# A nanobody against a tRNA methyltransferase

The target was tRNA (adenine(22)-N(1))-methyltransferase from Peptoniphilus.

Target sequence: MIKLSKRLRAIVNFCDKNKIIADIGTDHGFVPNFLYEEDYNRKIIATDISLNSLNKAIEFSELRGNKGKIEHIVCNGLEKIPPVDQIIIAGMGGILISKILDRDFEKARQAEKLILQPMQQVDYLRKFLYDKGFKILDEKIVFEDNKFFHIIVANYKAIKEEYRDIDLKVSKLLRNRKDKDLIEFLKYLINYNIFIIENIEGSSTRSIYKKDKLREENIELKEILDEVQK

Starting nanobody: ELQLVESGGGLVQAGGSLTVSCAASGFTSSISYNHWSRQAPGKERELVATILPGIPPNYADTVKGRFTISRDNAKNTLYLQMNSLKPEDTAMYYCARLHIGDVDHYYWGQGTQVTVSG

Predicted complex (target, then binder):
């Protein structure tokens, strides 16, 4: 079996058996080959905008004995993919993921499942999903390499959920589940805000305002932390 | 019991190097805001360096470029590498770890003495 990072393992664990799966921006091709070797009934499409990156994925498939088993497509986002059941978009910023989904919205909304892993701007991606009528079905937080990675699973429901600003930063699903990794992420956010407060110099009106906003956020985060730990 | 224990202090000549360390025990979370502070005789305690996972460390201007803070998560140990030491760096060095709870507070070690002779 291909050895995947904790982050990539969490992503592939959301993929179902016997499905047509597209891995967008596959990079080295570890995910497509793992998914195929896990279940030979899957049809795997692997894409990348860079021919050089996709050639590495093709080479890796040949080394694994999977030549001709994975469809490799050079394209930007979802442009040239056929109809698929599940779409993986991982290792990109939340704004870029949102743009990819918006640009080819019909393909995005027709997928049974989107498996999304933003490297940053997670709040932007959650806002996009809520505003466009996607339902967040599941989430996972992974701590690896001193970073928190967020995996968001969604599909289109044509229902615009109400949300608070903090819901964009802190998963509603994981709060309801009292998720242990969310508890650690909440502690990180509180610690981060205290770090910023303690390292802002000066007594200007702007500095005081910024510190006060961070203190207010920490009050809200601590209330959530208390709720989750009950 | 939650404990922080500093070690590695001692006497060193000006221009020399020294590493102090802070072993943490009883803490269950790997995510914490940590820092080194120091207190020279007759002076107030001052912040030296801060660390939080995933963010570049921050340093006091007086030590920037000479000191390096780091953390080994596997050993739950905080380090301060001090190079190009000056007599002005003579102080008791304390590690601290922020604890998030009903009331936020710092756990402090008892300190380790660094003396730079001239």
């Amino acid at each position: 079996m291909i050895k995947l990072s904790k982050r990539l393992r969490a992503i592939v664990n959301f993929c179902d058996k016997n499905k047509i799966i597209a891995d967008i921006g596959t990079d080295h091709g570890f995910v497509p080959n793992f998914l195929y070797e896990e279940d030979y009934n899957r049809k795997i499409i692997a894409t990348d905008i860079s021919l050089n990156s996709l050639n590495k994925a093709i080479e890796f498939s040949e080394l694994r004995g999977n030549k001709g088993k994975i469809e490799h497509i050079v394209c930007n986002g979802l442009e040239k993919i056929p109809p698929v059941d599940q779409i993986i978009i991982a290792g990109m910023g939340g704004i870029l993921i949102s743009k990819i989904l918006d640009r080819d919205f019909e393909k995005a909304r027709q997928a049974e499942k989107l498996i999304l892993q933003p490297m940053q701007q997670v709040d932007y991606l959650r806002k996009f999903l809520y505003d466009k009528g996607f339902k967040i079905l599941d989430e996972k937080i992974v701590f690896e390499d001193n970073k928190f990675f967020h995996i968001i699973v969604a599909n289109y429901k044509a229902i615009k959920e109400e949300y608070r600003d903090i819901d964009l930063k802190v998963s509603k699903l994981l709060r309801n589940r009292k998720d242990k990794d969310l508890i650690e992420f909440l502690k990180y956010l509180i610690n981060y805000n205290i770090f910023i407060i303690e390292n802002i110099e000066g007594s200007s009106t702007r500095s005081i305002y910024k510190k006060d906003k961070l203190r207010e956020e920490n009050i809200e985060l601590k209330e959530i932390l208390d709720e989750v730990q009950k | 019991e939650l404990q922080l224990v500093e070690s590695g202090g001692g006497l060193v000549q000006a221009g020399g190097s020294l590493t102090v360390s802070c072993a943490a025990s009883g803490f269950t979370s790997s995510i914490s805001y940590n820092h080194w502070s120091r207190q020279a005789p007759g002076k107030e305690r001052e912040l030296v360096a801060t660390i939080l996972p995933g963010i570049p460390p921050n340093y006091a201007d007086t030590v920037k470029g000479r000191f390096t803070i780091s953390r080994d998560n596997a050993k739950n140990t905080l380090y301060l590498q001090m190079n190009s030491l000056k007599p002005e760096d003579t102080a008791m060095y304390y590690c601290a770890r922020l604890h998030i709870g009903d009331v936020d507070h710092y756990y402090w070690g008892q300190g380790t003495q660094v003396t730079v002779s001239g």

Every structure and binding effect here was predicted by a model, and none was measured.

## CDR1 and the surface around target F143

We began with S30Y in CDR1, counting residues sequentially along each chain. All told, this variant was predicted to bind more strongly. The serine had only grazed target E184. Tyrosine lay against target F143, F148 and E184, hydrogen-bonded to D181, and bonded to E184 through its backbone. Covering that aromatic patch probably outweighed a lost backbone hydrogen bond between binder Y33 and target N191. This variant became the parent.

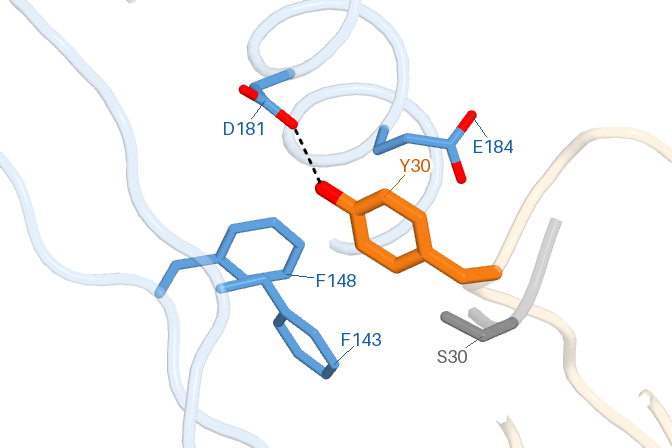
S30Y, with the old side chain in gray, the new one in orange, and target F143, F148, D181 and E184 in blue. Throughout, dashed lines are the polar contacts of just the one model drawn; the text follows the consensus of the predictions, so the two can differ.

With Y30R, L98M and V103I together, predicted binding worsened, and we kept the parent. Of the tyrosine's partners, arginine retained only target F143. Binder M98 met target I194 as leucine had, and position 103 made no lasting contact either way. The losses at position 30 seemed the likeliest cause, though that mutation was not isolated.

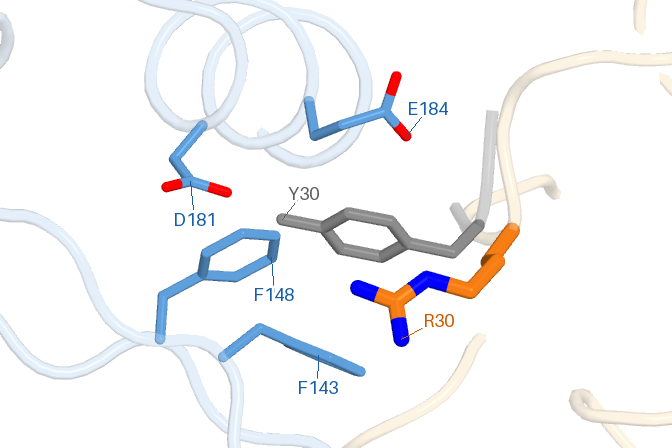
Y30R beside target F143, F148, D181 and E184.

## The helix face from target Y188 to F195

Next came Y33F, L52I and D104G, and the modelled interaction benefited. The nanobody shifted its pose. Without the hydroxyl, binder F33 lost the hydrogen bond to target E198, but nestled among Y188, N191, Y192 and F195. Binder I52 met target Y192 and F195, while G104 traded a salt bridge with target K222 for a backbone hydrogen bond to N191.

Elsewhere, binder T50 reached target F195 and binder P53 engaged target Y188, although Y30 kept only its contact with target F143. Broader nonpolar coverage of the helix may have explained the gain. All three mutations were carried forward.

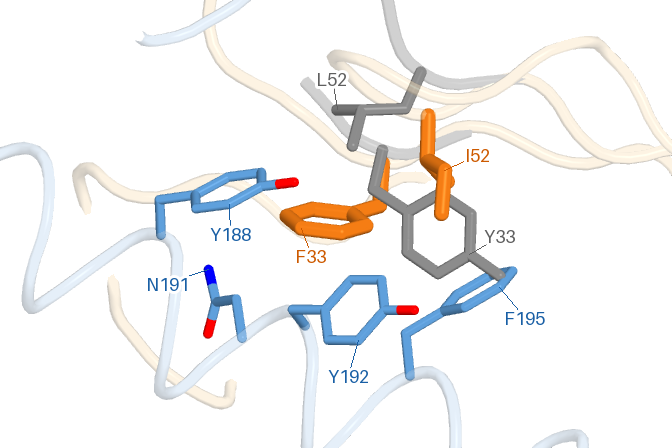
Y33F and L52I near target Y188, N191, Y192 and F195, with the old binder laid onto the new pose.

For P53S alone, the predicted consequence for complex formation was a large loss, so the parent stood. Serine preserved the backbone hydrogen bond to target Y188, but not proline's packing against N146 and Y188. Over in CDR3, H99 lost its bond to target N191, and I100 its contact with target E184. Proline probably supplied both a snug surface and a rigid CDR2 turn.

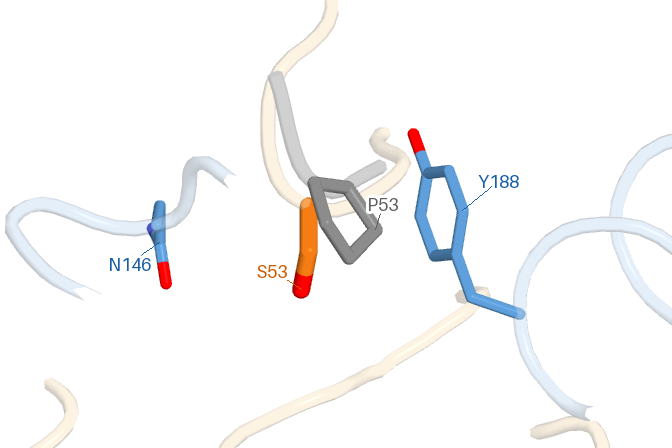
P53S beside target N146 and Y188.

For F33V, P53V and Y106S, the computation gave much weaker binding, and the variant was dropped. No reliable pose emerged, so we had only the parent's contacts to go on. The mutations removed two rings that had rested on target Y188, plus a tyrosine that had touched target E198 and hydrogen-bonded to N199. Any of these could have mattered.

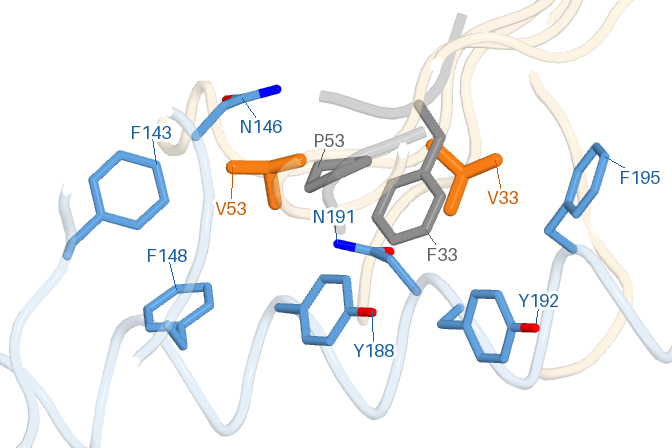
F33V and P53V with target N146, Y188, N191, Y192 and F195.

The variant with I31L, I100H and V103R was predicted to perform far worse than the parent, which we retained. In the parent, I31 had leaned on target F143 and F148, I100 on target E184 and K187, and V103 on target K187 and I190. An arginine near that lysine might have been repelled, but the complex was too uncertain to tell.

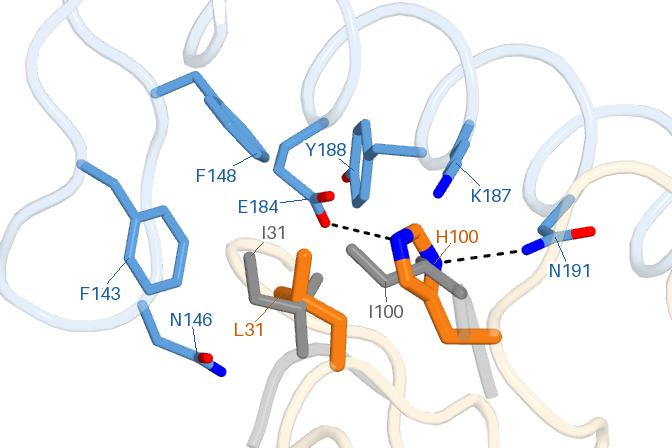
I100H and I31L with target F143, F148, E184 and K187.

Taken together, F33L and P53S were expected to make the nanobody bind much more weakly, and neither was kept. The model could not place this variant with confidence. Leucine lacked the flat ring that had fitted among the target's aromatic residues, but P53S had already been costly alone, so we could not assign leucine a share.

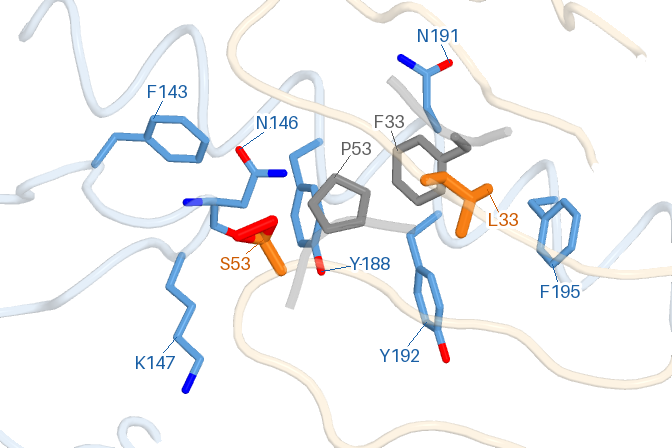
F33L and P53S with target N146, Y188, N191, Y192 and F195.

## CDR3 along the helix, and its neighboring loops

With Y30F, I31Q and V103L, computed binding worsened sharply, leaving the parent in place. Again there was no trustworthy structure. Glutamine put a polar amide where isoleucine had met target F143 and F148, and leucine reshaped the side chain facing target K187 and I190. Both were plausible costs, and the change at position 30 could not be excluded.

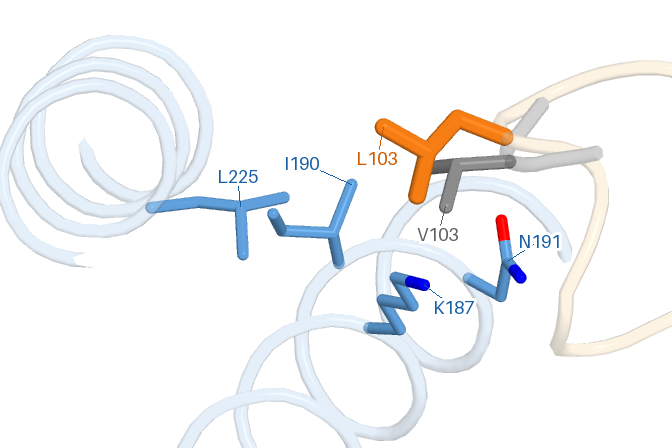
V103L near target K187, I190, N191 and L225.

When L98M was paired with Y106T, the predicted interaction benefited, giving us a new parent. Binder M98 stayed against target N191 and I194 but left F195. Threonine scarcely reached target E198 and lost the tyrosine's hydrogen bond to N199. Binder I100 did pick up target Y188, yet the contacts offered no clear explanation for the gain.

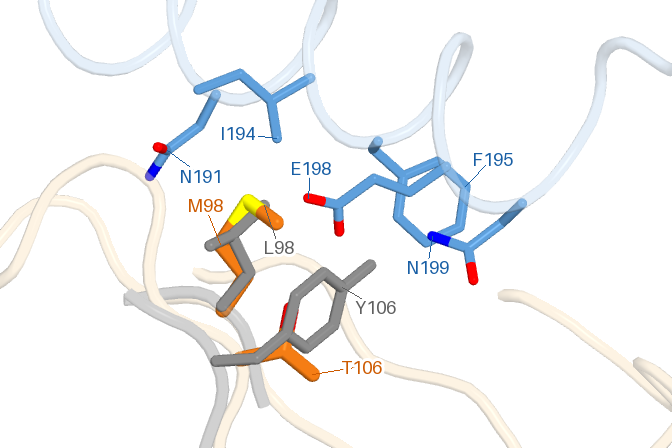
L98M and Y106T with target N191, I194, F195, E198 and N199.

For Y30R with V103I, the modelled consequence for complex formation was essentially no difference, and the parent stayed. Arginine touched target F143 as tyrosine had, and isoleucine took over valine's contacts with target K187 and I190. Why had these mutations accompanied a loss earlier? Perhaps because binder Y30 had then held hydrogen bonds that it had since given up.

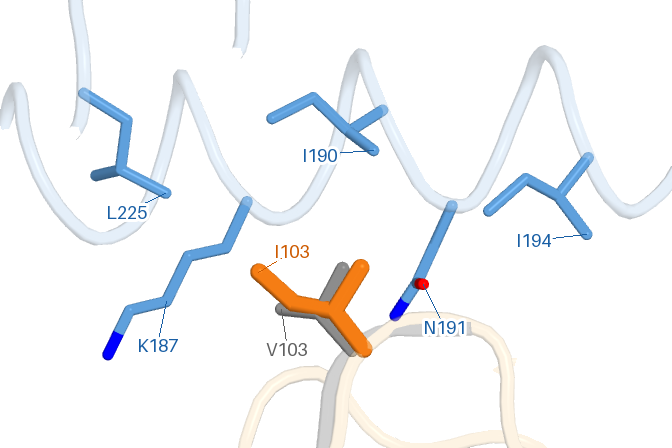
V103I near target K187, I190, N191, I194 and L225.

Computed for I55M, G104S and T106K was much weaker binding, so we set them aside. No dependable pose was available. In the parent, I55 had rested on target Y192, and the backbone of G104 had bonded to target N191. Even a small side chain at 104 might have disturbed that close approach, though the other mutations remained suspects.

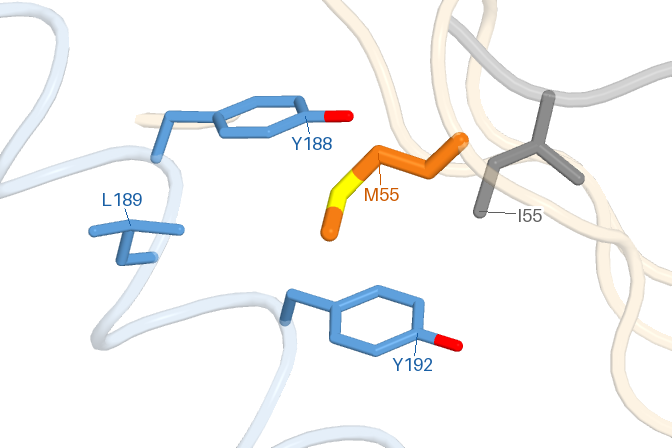
I55M near target Y188, L189 and Y192.

## CDR2 between target Y192 and the N146 loop

The variant combining Y30R, I55R and H99D was predicted to outperform the parent, and replaced it. Binder R55 kept the packing against target Y192 and added a hydrogen bond to it, as a long chain with a polar tip can. D99 preserved the backbone bond to target N191, R30 only brushed target F143, and binder I31 gained target E184. The new bond may have helped, but its effect was not isolated.

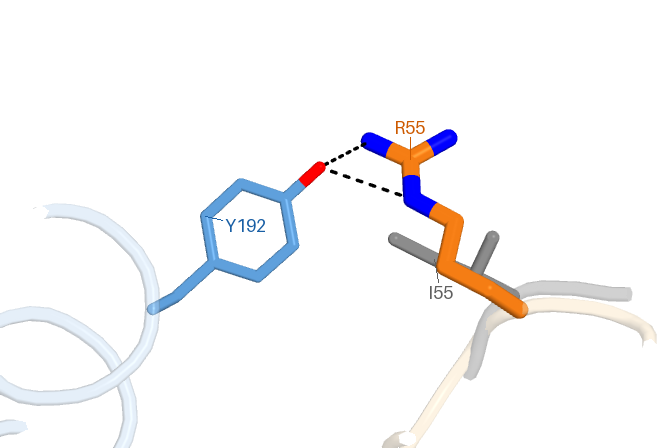
I55R beside target Y192.

All told, the P53G variant was modelled as binding far more weakly, and proline stayed. Glycine lost both the packing and the backbone bond with target Y188, and hardly reached N146. Binder R55 found a hydrogen bond to target Y188, while I31 let go of target E184. As with serine, the result suggested that the ring itself mattered.

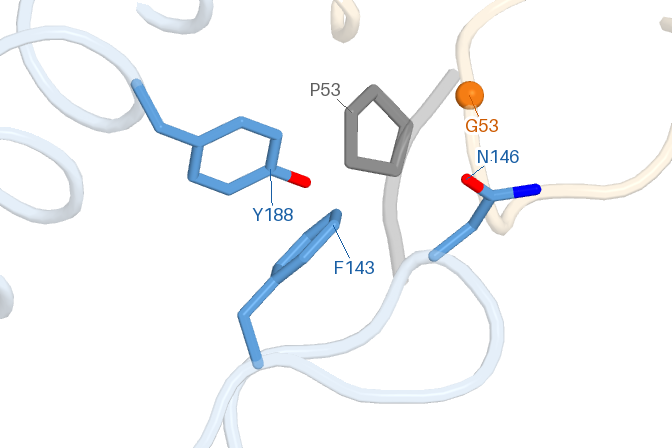
P53G with target F143, N146 and Y188.

With G54D, G101D and V103I, predicted binding improved, and all three were kept. Binder D54 retained the backbone-to-backbone bond with target N146, added a hydrogen bond to the backbone of F148, and settled against F148 and Y188. Binder D101 formed a salt bridge with target K187, where glycine had made no steady contact, while I103 only skimmed the target.

Binder R30 also paired with the opposite charge of target E184, framework L47 reached target F195, and the backbone bond to target N191 passed from binder D99 to I100. The added polar pairings plausibly contributed together.

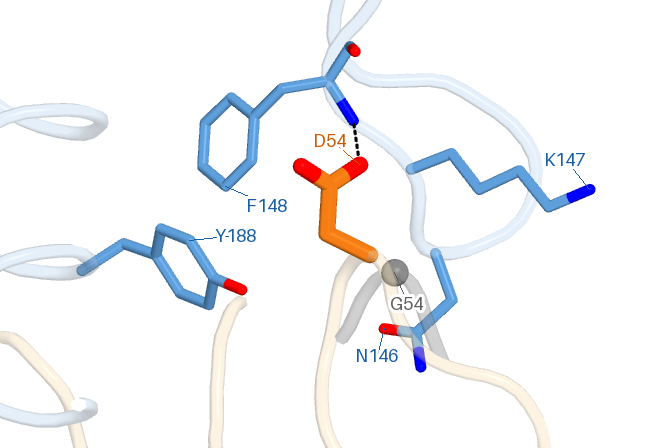
G54D with target N146, K147, F148 and Y188.

## The whole interface

That variant was the best overall, with a confidently modelled interface and predicted binding far better than at the start.

Final nanobody: ELQLVESGGGLVQAGGSLTVSCAASGFTSRISFNHWSRQAPGKERELVATIIPDRPPNYADTVKGRFTISRDNAKNTLYLQMNSLKPEDTAMYYCARMDIDDIGHTYWGQGTQVTVSG

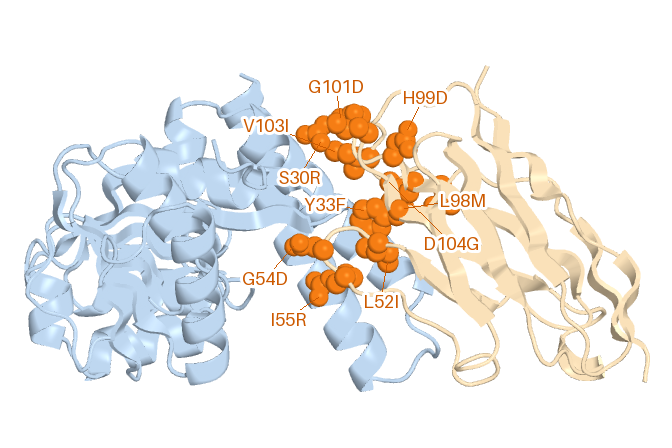
The whole final complex, with the target in pale blue, the binder in pale orange, and side chains that differ from the start as orange spheres.

So what did this target want? The predictions favored nonpolar cover for its aromatic residues: binder F33 and I52 against the helix bearing target Y188, Y192 and F195, and binder I31 against target F143 and F148. The clearest preference was for proline at binder position 53, where two single substitutions each brought a large predicted loss.

Around that core, the favored design placed binder R30 and D101 opposite target E184 and K187, an aspartate at 54 by the backbone of target F148, and a long arginine at 55 along target Y192. In CDR3, M98 and I100 supplied nonpolar contact, while the backbones of I100 and G104 bonded to target N191. Most of these choices were tested only in groups.

Above all, the predictions argued against replacing binder P53. More tentatively, they disfavored losing the aromatic ring at 33, replacing the isoleucines at 31 and 100, putting a positive charge at 103, or giving position 104 a side chain.